# Shaping an antibody against holo-[acyl-carrier-protein] synthase

The target is holo-[acyl-carrier-protein] synthase from the Terrabacteria group, an enzyme that attaches phosphopantetheine to acyl carrier protein. The site is mostly helical, with adjoining loops, and mixes charged and aromatic side chains.

Target sequence: MIRAIGVDIADLSRLKKVWQKHPERFLYRHFTPEEIKYCRAKIDPLESIAARFAAKEAFQKCWPENHGWQDVWVEMEGVKPKLKFSAKITKAMQEDNLVAHLSLSHDKDHAIAMVVLEELV

Starting antibody Fv: VH: EVQLVESGGGLVQPGGSLRLSCAASGFTGNDVFSHWVRQAPGKGLEWVAYIFLANGYTYYADSVKGRFTISADTSKNTAYLQMNSLRAEDTAVYYCAREKEDDRLTMELPDYLPYWGQGTLVTVSS VL: DIQMTQSPSSLSASVGDRVTITCRASQSIDDYLAWYQQKPGKAPKLLIYSASNLASGVPSRFSGSRSGTDFTLTISSLQPEDFATYYCQQGYGNGFTFGQGTKVEIK

Backbone model:
């Protein structure tokens, strides 16, 4: 059963401006060290950063409780992006039999993330 | 109410070491930068270092880089400043300060210090 | 490093006077500037953030403005409790920088 759906679109040019003002503080506030390492290894880090920003925002729209940027992150399983969660959120999801699904896409101007929160029966 | 309480100041010889603590209360999360700011007697404010509590990211002023280490134990709501190779010019009142907690309403960083402790005095003298 | 040059270093004024304190950045810092008040033996207190926003609980006689890299703290009608030293602080760079301070003395 679908519990919630969240979608977010990140504007690459707007995100680039904020990142350029605070090149390190912006990254370390919003992303895990592992996410930063992965994205910096890309030929164009901005696309990967924007996609992950959108993913965290899309999840926030699904999730009823407050949480921080470090509580939700993207890891790659092969070529597929997956959402991962802090122990607090993982426990809450397990108690309610919830799983999250993530899809990412981007072009030169935007990144989009979609999160589906599914309740297992 | 947010409160920050510094401790660990005292008299120490040049070349010595000292560890400062900052006990925090009234914060609800770890998405926050914790700072140390110092003030030499009769002088202005000098920023020393910060740590992002959620992931341990640190940044230091050039005057202390390599000699001071900022750290935190989030389970105790406490930040630390380990000061090694102390010099006479490190004599100051050391304040713990914090930025506003991240509320996820904007991607802008707050970049100011609304919360301050009362300070702890470090004297480096022969 | 971003240098913050604050002026004057001190001033004397009477209760009711309009007081202005200036802080100049060595480069563009957008509006990432804060103002603090510090009384003797006390920790600094935030007055203004983001160049012009009044912090919670700060009297409305305090205001901040920006013109390019020049920032101004204004006290519209100086009160006896405003005797203090005032600092600006940039938050644009990876590390923070404070101005040298302005001591305000009441005649």
């Amino acid at each position: 059963m679908i519990r919630a759906i969240g979608v977010d679109i990140a504007d690459l040019s707007r995100l680039k401006k904020v990142w350029q003002k605070h090149p390190e503080r912006f990254l370390y506030r919003h992303f895990t060290p592992e996410e930063i390492k992965y994205c910096r290894a890309k030929i164009d880090p901005l696309e990967s950063i924007a996609a992950r920003f959108a993913a965290k925002e899309a999840f926030q729209k699904c999730w009823p409780e407050n949480h921080g940027w470090q509580d939700v992150w993207v890891e790659m399983e092969g070529v597929k992006p997956k959402l991962k969660f802090s122990a607090k959120i993982t426990k809450a999801m397990q108690e309610d039999n919830l799983v999250a699904h993530l899809s990412l896409s981007h072009d030169k101007d935007h990144a989009i993330a979609m999160v589906v929160l599914e309740e297992l029966v | 109410e947010v409160q920050l309480v510094e401790s660990g100041g005292g008299l120490v010889q040049p070349g010595g070491s000292l560890r400062l603590s900052c006990a925090a209360s009234g914060f609800t999360g770890n998405d926050v930068f914790s700072h140390w700011v110092r003030q030499a007697p009769g002088k202005g404010l000098e920023w020393v270092a910060y740590i992002f509590l959620a992931n341990g990211y640190t940044y230091y002023a050039d005057s202390v880089k390599g000699r001071f280490t900022i750290s935190a134990d989030t389970s105790k709501n406490t930040a630390y400043l380990q000061m090694n190779s102390l010099r006479a010019e490190d004599t100051a009142v050391y304040y713990c300060a914090r930025e506003k907690e991240d509320d996820r309403l904007t991607m802008e960083l707050p970049d100011y210090l609304p919360y301050w402790g009362q300070g702890t005095l470090v004297t480096v003298s022969s | 490093d971003i240098q913050m040059t604050q002026s004057p270093s001190s001033l004397s004024a009477s209760v009711g006077d309009r007081v202005t304190i200036t802080c100049r950045a060595s480069q563009s810092i957008d509006d990432y500037l804060a103002w603090y008040q510090q009384k003797p033996g006390k920790a600094p207190k935030l007055l203004i953030y983001s160049a012009s926003n009044l912090a919670s609980g700060v009297p409305s006689r305090f205001s901040g403005s920006r013109s390019g890299t020049d920032f101004t703290l204004t006290i519209s009608s100086l009160q006896p409790e405003d005797f203090a030293t005032y600092y600006c602080q940039q938050g644009y760079g990876n590390g923070f920088t404070f101005g040298q301070g302005t001591k305000v003395e009441i005649k």

Numbering is sequential along each chain. All structures and binding changes described here are computational predictions rather than experimental observations. Each mutant is made from, and compared with, the best design so far, called the template.

## Heavy-chain loops facing target H22 to R29

Heavy Y57 in CDR-H2 rests against target Y28. What follows from Y to F at position 57?

Predicted binding is improved, and this mutant becomes the template. F57 keeps target Y28 and adds E24, while light G93 and N94 gain hydrogen bonds nearby and light Y92 loses one. The ring appears sufficient here without its hydroxyl.

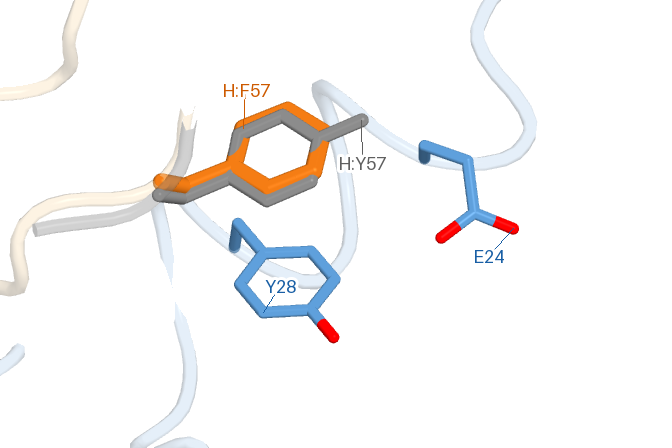
Heavy Y to F at position 57 beside target E24 and Y28, with the old side chain gray, the new one orange and target residues blue. Each close-up shows one of several predicted models, with close polar atoms joined by dashes; the text goes by what most predictions agree on, which may be fewer bonds.

Heavy D111 in CDR-H3 has no steady target contact in this template. How does D to Y at position 111 fare?

Predicted binding is essentially unchanged, so the template stays. The tyrosine meets target H22 and R25, and heavy E108 gains a salt bridge to target K21. Other CDR-H3 contacts with target H22 and R29 disappear, perhaps cancelling the gains.

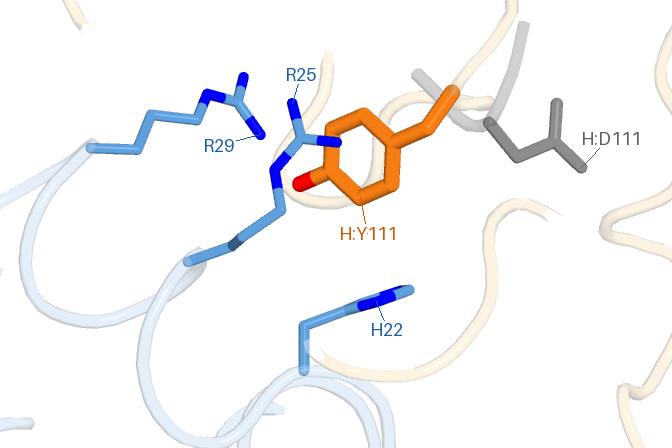
Heavy D to Y at position 111, with target H22, R25 and R29.

Heavy L109 in CDR-H3 nestles among target H22, R25, F26 and R29. What does L to I at position 109 do?

The mutant is predicted to bind worse and is set aside. Isoleucine retains only target H22 and F26, and light G93 and N94 lose their recently gained hydrogen bonds. Branching closer to the backbone may fit less well in this template.

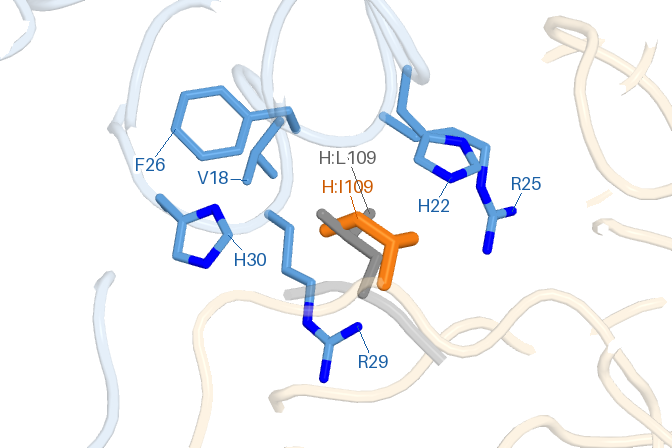
Heavy L to I at position 109, with target H22, R25, F26 and R29.

## Around the target loops at G68 and P23

Heavy D31 in CDR-H1 touches target G68, while heavy T106 in CDR-H3 grazes target R29, H30 and W69. What comes of D to H at position 31 together with T to S at position 106?

The pair is expected to enhance affinity, and both mutations are carried forward. H31 reaches target Q70 as well as G68. S106 still makes only glancing contact, but the neighboring heavy M107 backbone gains a hydrogen bond to target H30. Either mutation could be responsible.

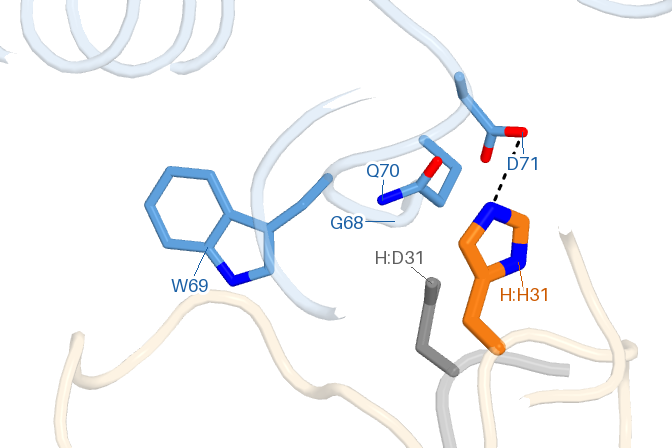
Heavy D to H at position 31, with target G68, W69, Q70 and D71.

Light N94 in CDR-L3 touches target E24 and hydrogen-bonds to the backbone of E24 and R25. What is the effect of N to D at position 94?

This mutant is superior by the score and becomes the template. D94 keeps those interactions and adds target P23, while the heavy P110 backbone gains a hydrogen bond to target R25. A carboxylate plausibly suits the exposed backbone NH groups where this target helix begins.

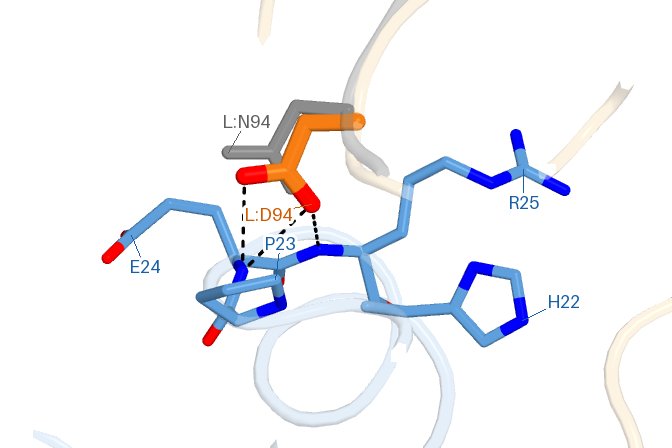
Light N to D at position 94, with target P23, E24 and R25.

Heavy N55 in CDR-H2 touches target P33 and hydrogen-bonds to Q70 and the Y28 backbone. How does N to Y at position 55 compare?

Predicted binding is greatly reduced, and N55 stays. Tyrosine contacts target T32 and P33 and still bonds to Q70, but the bond to Y28 is gone. Heavy H31, heavy A54 and light D94 also lose contacts, suggesting that the ring displaces its surroundings.

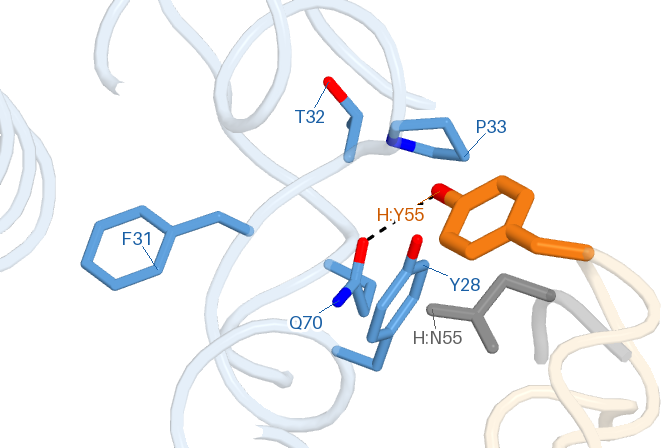
Heavy N to Y at position 55, with target Y28, T32, P33 and Q70.

## Along target R14 to E24

Light D30 in CDR-L1 forms a salt bridge with target K21, which light Y92 in CDR-L3 also touches. What happens with D to W at position 30 plus Y to S at position 92?

The mutant is about level by the score and is not adopted. W30 lies against target K21, while S92 only brushes K21 and H22. The new ring may compensate for the lost ring and salt bridge, though the effects cannot be separated.

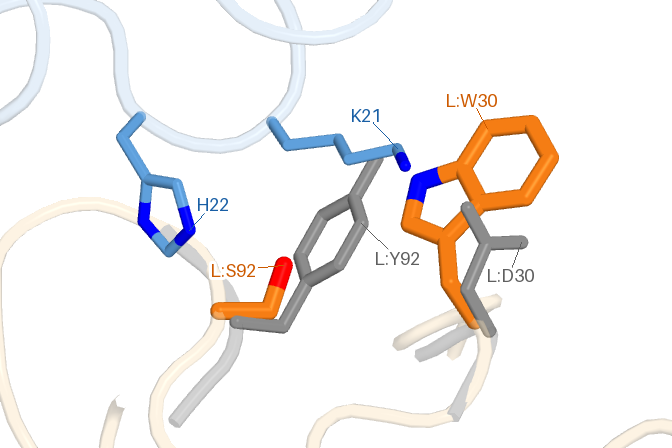
Light D to W at position 30 and Y to S at position 92, with target K21 and H22.

Heavy M107 in CDR-H3 contacts target R14, V18 and F53, and its backbone bonds to H30. What about M to I at position 107?

Affinity is expected to stay much the same, and methionine remains. Isoleucine trades target R14 and V18 for L15 and F26, keeps F53 and H30, and adds a backbone hydrogen bond to R29. This largely hydrophobic patch seems to accept either shape.

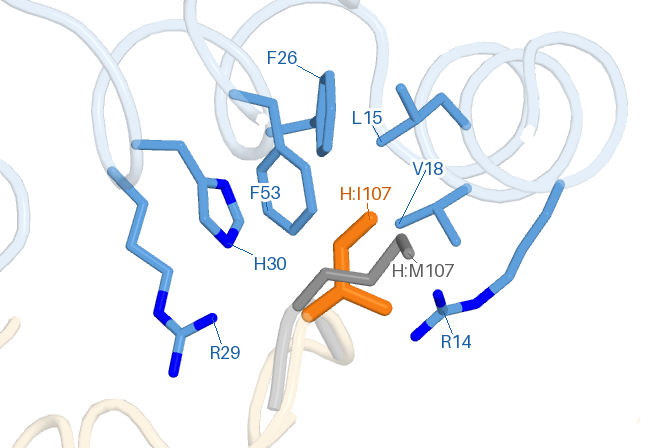
Heavy M to I at position 107, with target R14, L15, V18, F26 and F53.

Light D94 touches target P23 and E24 and bonds to the backbone of E24 and R25. Where does D to W at position 94 lead?

The mutant is predicted to bind far worse and is dropped. Tryptophan touches only target E24, without the backbone bonds. Both asparagine and aspartate made them, which suggests a need for a small hydrogen-bond acceptor.

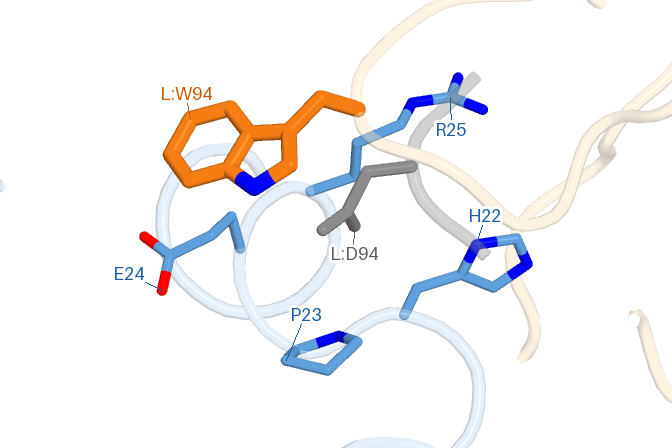
Light D to W at position 94, with target P23, E24 and R25.

## Between target R25 and Q70

Heavy F52 in CDR-H2 sits against target Y28, R29 and Q70. What results from F to E at position 52?

The result is far inferior by the score, so F52 is retained. Glutamate only skims target Y28 and Q70 and forms no salt bridge with R29. The broad aromatic face probably supplies packing that a flexible acid cannot.

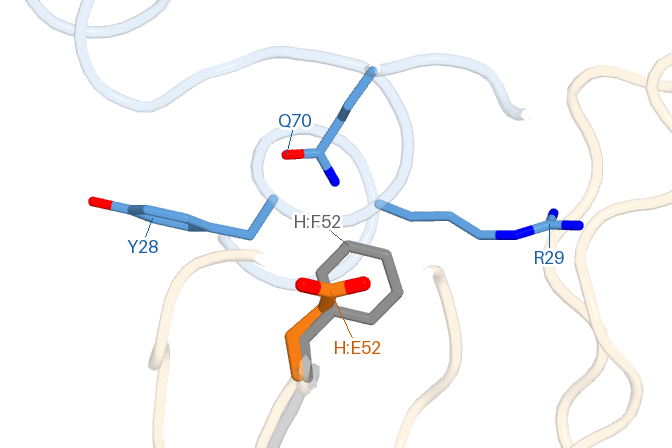
Heavy F to E at position 52, with target Y28, R29 and Q70.

Heavy F33 in CDR-H1 contacts target R25 and R29. Heavy R104 in CDR-H3 forms a salt bridge with target E57, bonds to Q60, H67 and the K56 backbone, and touches G68 and W69. How does F to E at position 33 combine with R to I at position 104?

Predicted binding is roughly unchanged, and the template stands. I104 has no stable target contact, but E33 forms salt bridges with target R25 and R29, and heavy E99 gains one with R29. The new charge pairs may offset the lost arginine network.

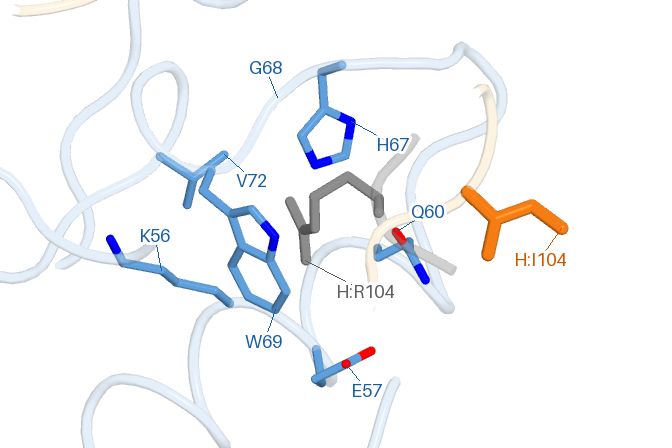
Heavy R to I at position 104, with target K56, E57, Q60, H67 and W69.

Heavy L109 now touches target H30 as well as H22, R25, F26 and R29. What does L to I at position 109 do in this template?

It is predicted to bind about equally well, and leucine stays. Only the target H30 contact is lost, and the light-chain hydrogen bonds survive this time. The cost of this mutation apparently depends on its surroundings.

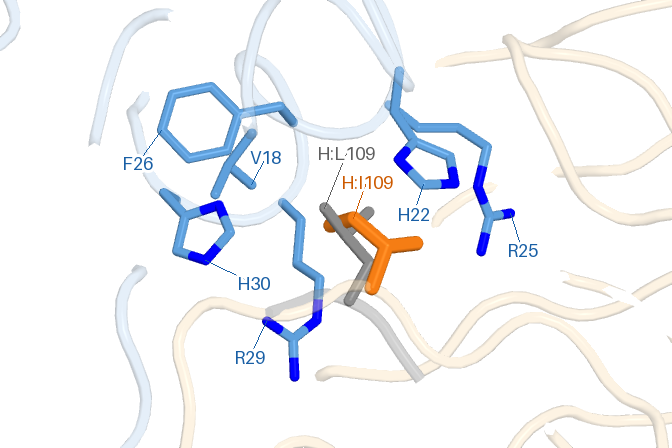
Heavy L to I at position 109, with target H22, R25, F26, R29 and H30.

Heavy E108 in CDR-H3 hydrogen-bonds through its backbone to target R29. What follows from E to D at position 108?

The two designs are comparable by the score, so E108 remains. Aspartate keeps the bond, although heavy P110 loses its bond to target R25. Side-chain length probably matters little for a contact made by the backbone.

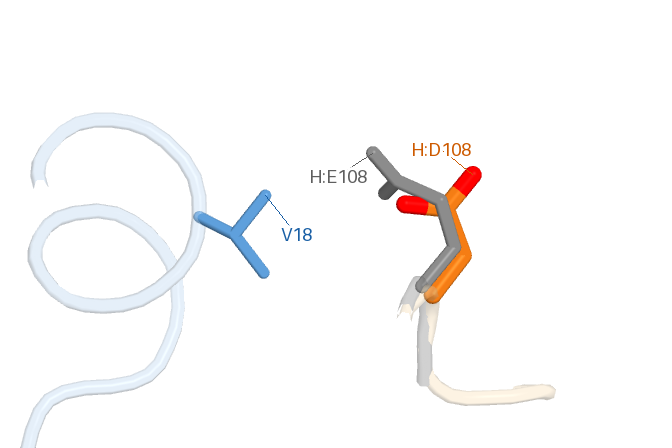
Heavy E to D at position 108, with target V18.

Heavy D102 in CDR-H3 touches target W69 and bonds to its side chain and backbone, while light F96 in CDR-L3 leans on target R25. What comes of heavy D to V at position 102 with light F to G at position 96?

The pair is expected to reduce affinity sharply and is discarded. V102 merely grazes target R29, and G96 makes no lasting contact. Heavy Y50 and L109 also lose target R25, and heavy R104 loses its salt bridge. Lost hydrogen bonds, lost packing or both could explain the drop.

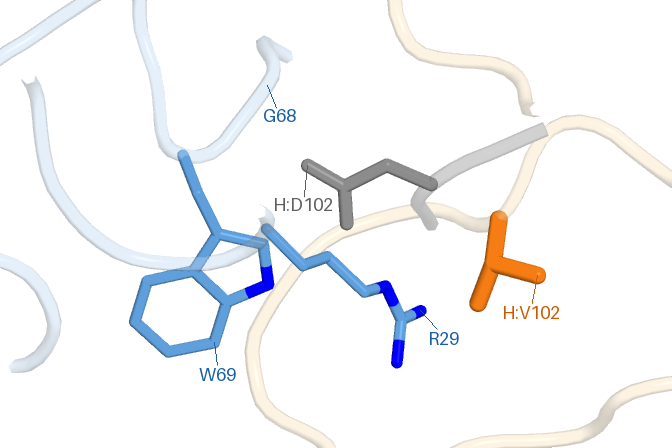
Heavy D to V at position 102, with target R29, G68 and W69.

Heavy Y50 in CDR-H2 lies against target R25. How does Y to R at position 50 fare?

Predicted binding is strongly reduced, and Y50 is kept. The arginine still touches target R25, but this brings positive charges close together, so repulsion is the likely cause.

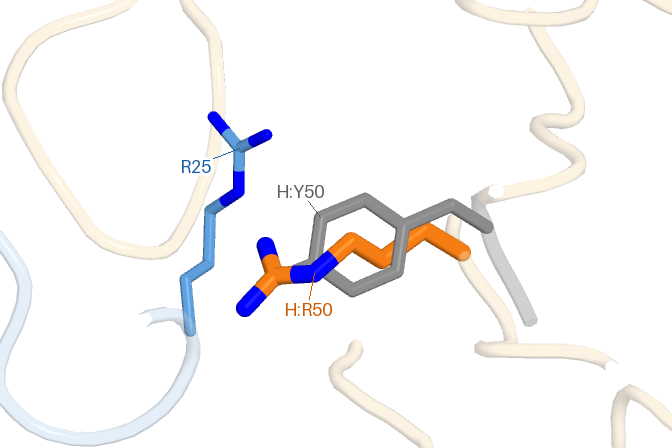
Heavy Y to R at position 50, with target R25.

## The whole interface

The best design carries heavy D to H at position 31, Y to F at position 57 and T to S at position 106, plus light N to D at position 94. It is predicted to bind far better than the start, with a confidently modelled interface.

Final sequence: VH: EVQLVESGGGLVQPGGSLRLSCAASGFTGNHVFSHWVRQAPGKGLEWVAYIFLANGFTYYADSVKGRFTISADTSKNTAYLQMNSLRAEDTAVYYCAREKEDDRLSMELPDYLPYWGQGTLVTVSS VL: DIQMTQSPSSLSASVGDRVTITCRASQSIDDYLAWYQQKPGKAPKLLIYSASNLASGVPSRFSGSRSGTDFTLTISSLQPEDFATYYCQQGYGDGFTFGQGTKVEIK

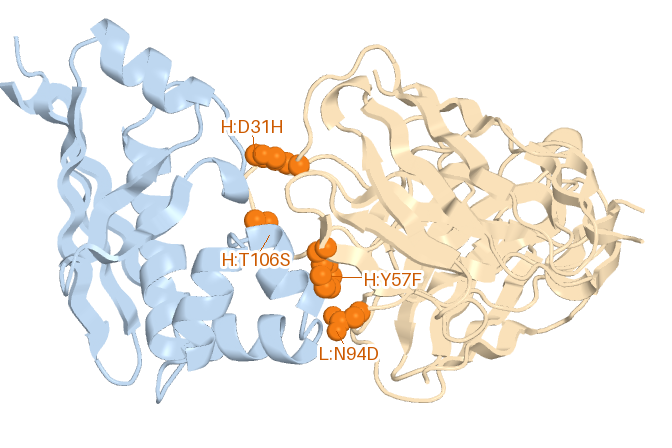
The final complex, with the target pale blue, the binder pale orange and side chains that differ from the start as orange spheres.

The predictions favor surrounding target R25, Y28 and R29 with aromatic rings at heavy positions 50, 52 and 57, supported by leucine at heavy 109 and a hydrophobic side chain at heavy 107. They also favor small polar groups that bond to the target backbone: asparagine at heavy 55 and aspartate at light 94. Heavy H31 with S106, and heavy D102 with light F96, are supported only as pairs.

They argue against positive charge at heavy 50, an acid in place of the ring at heavy 52, and bulky rings at heavy 55 or light 94.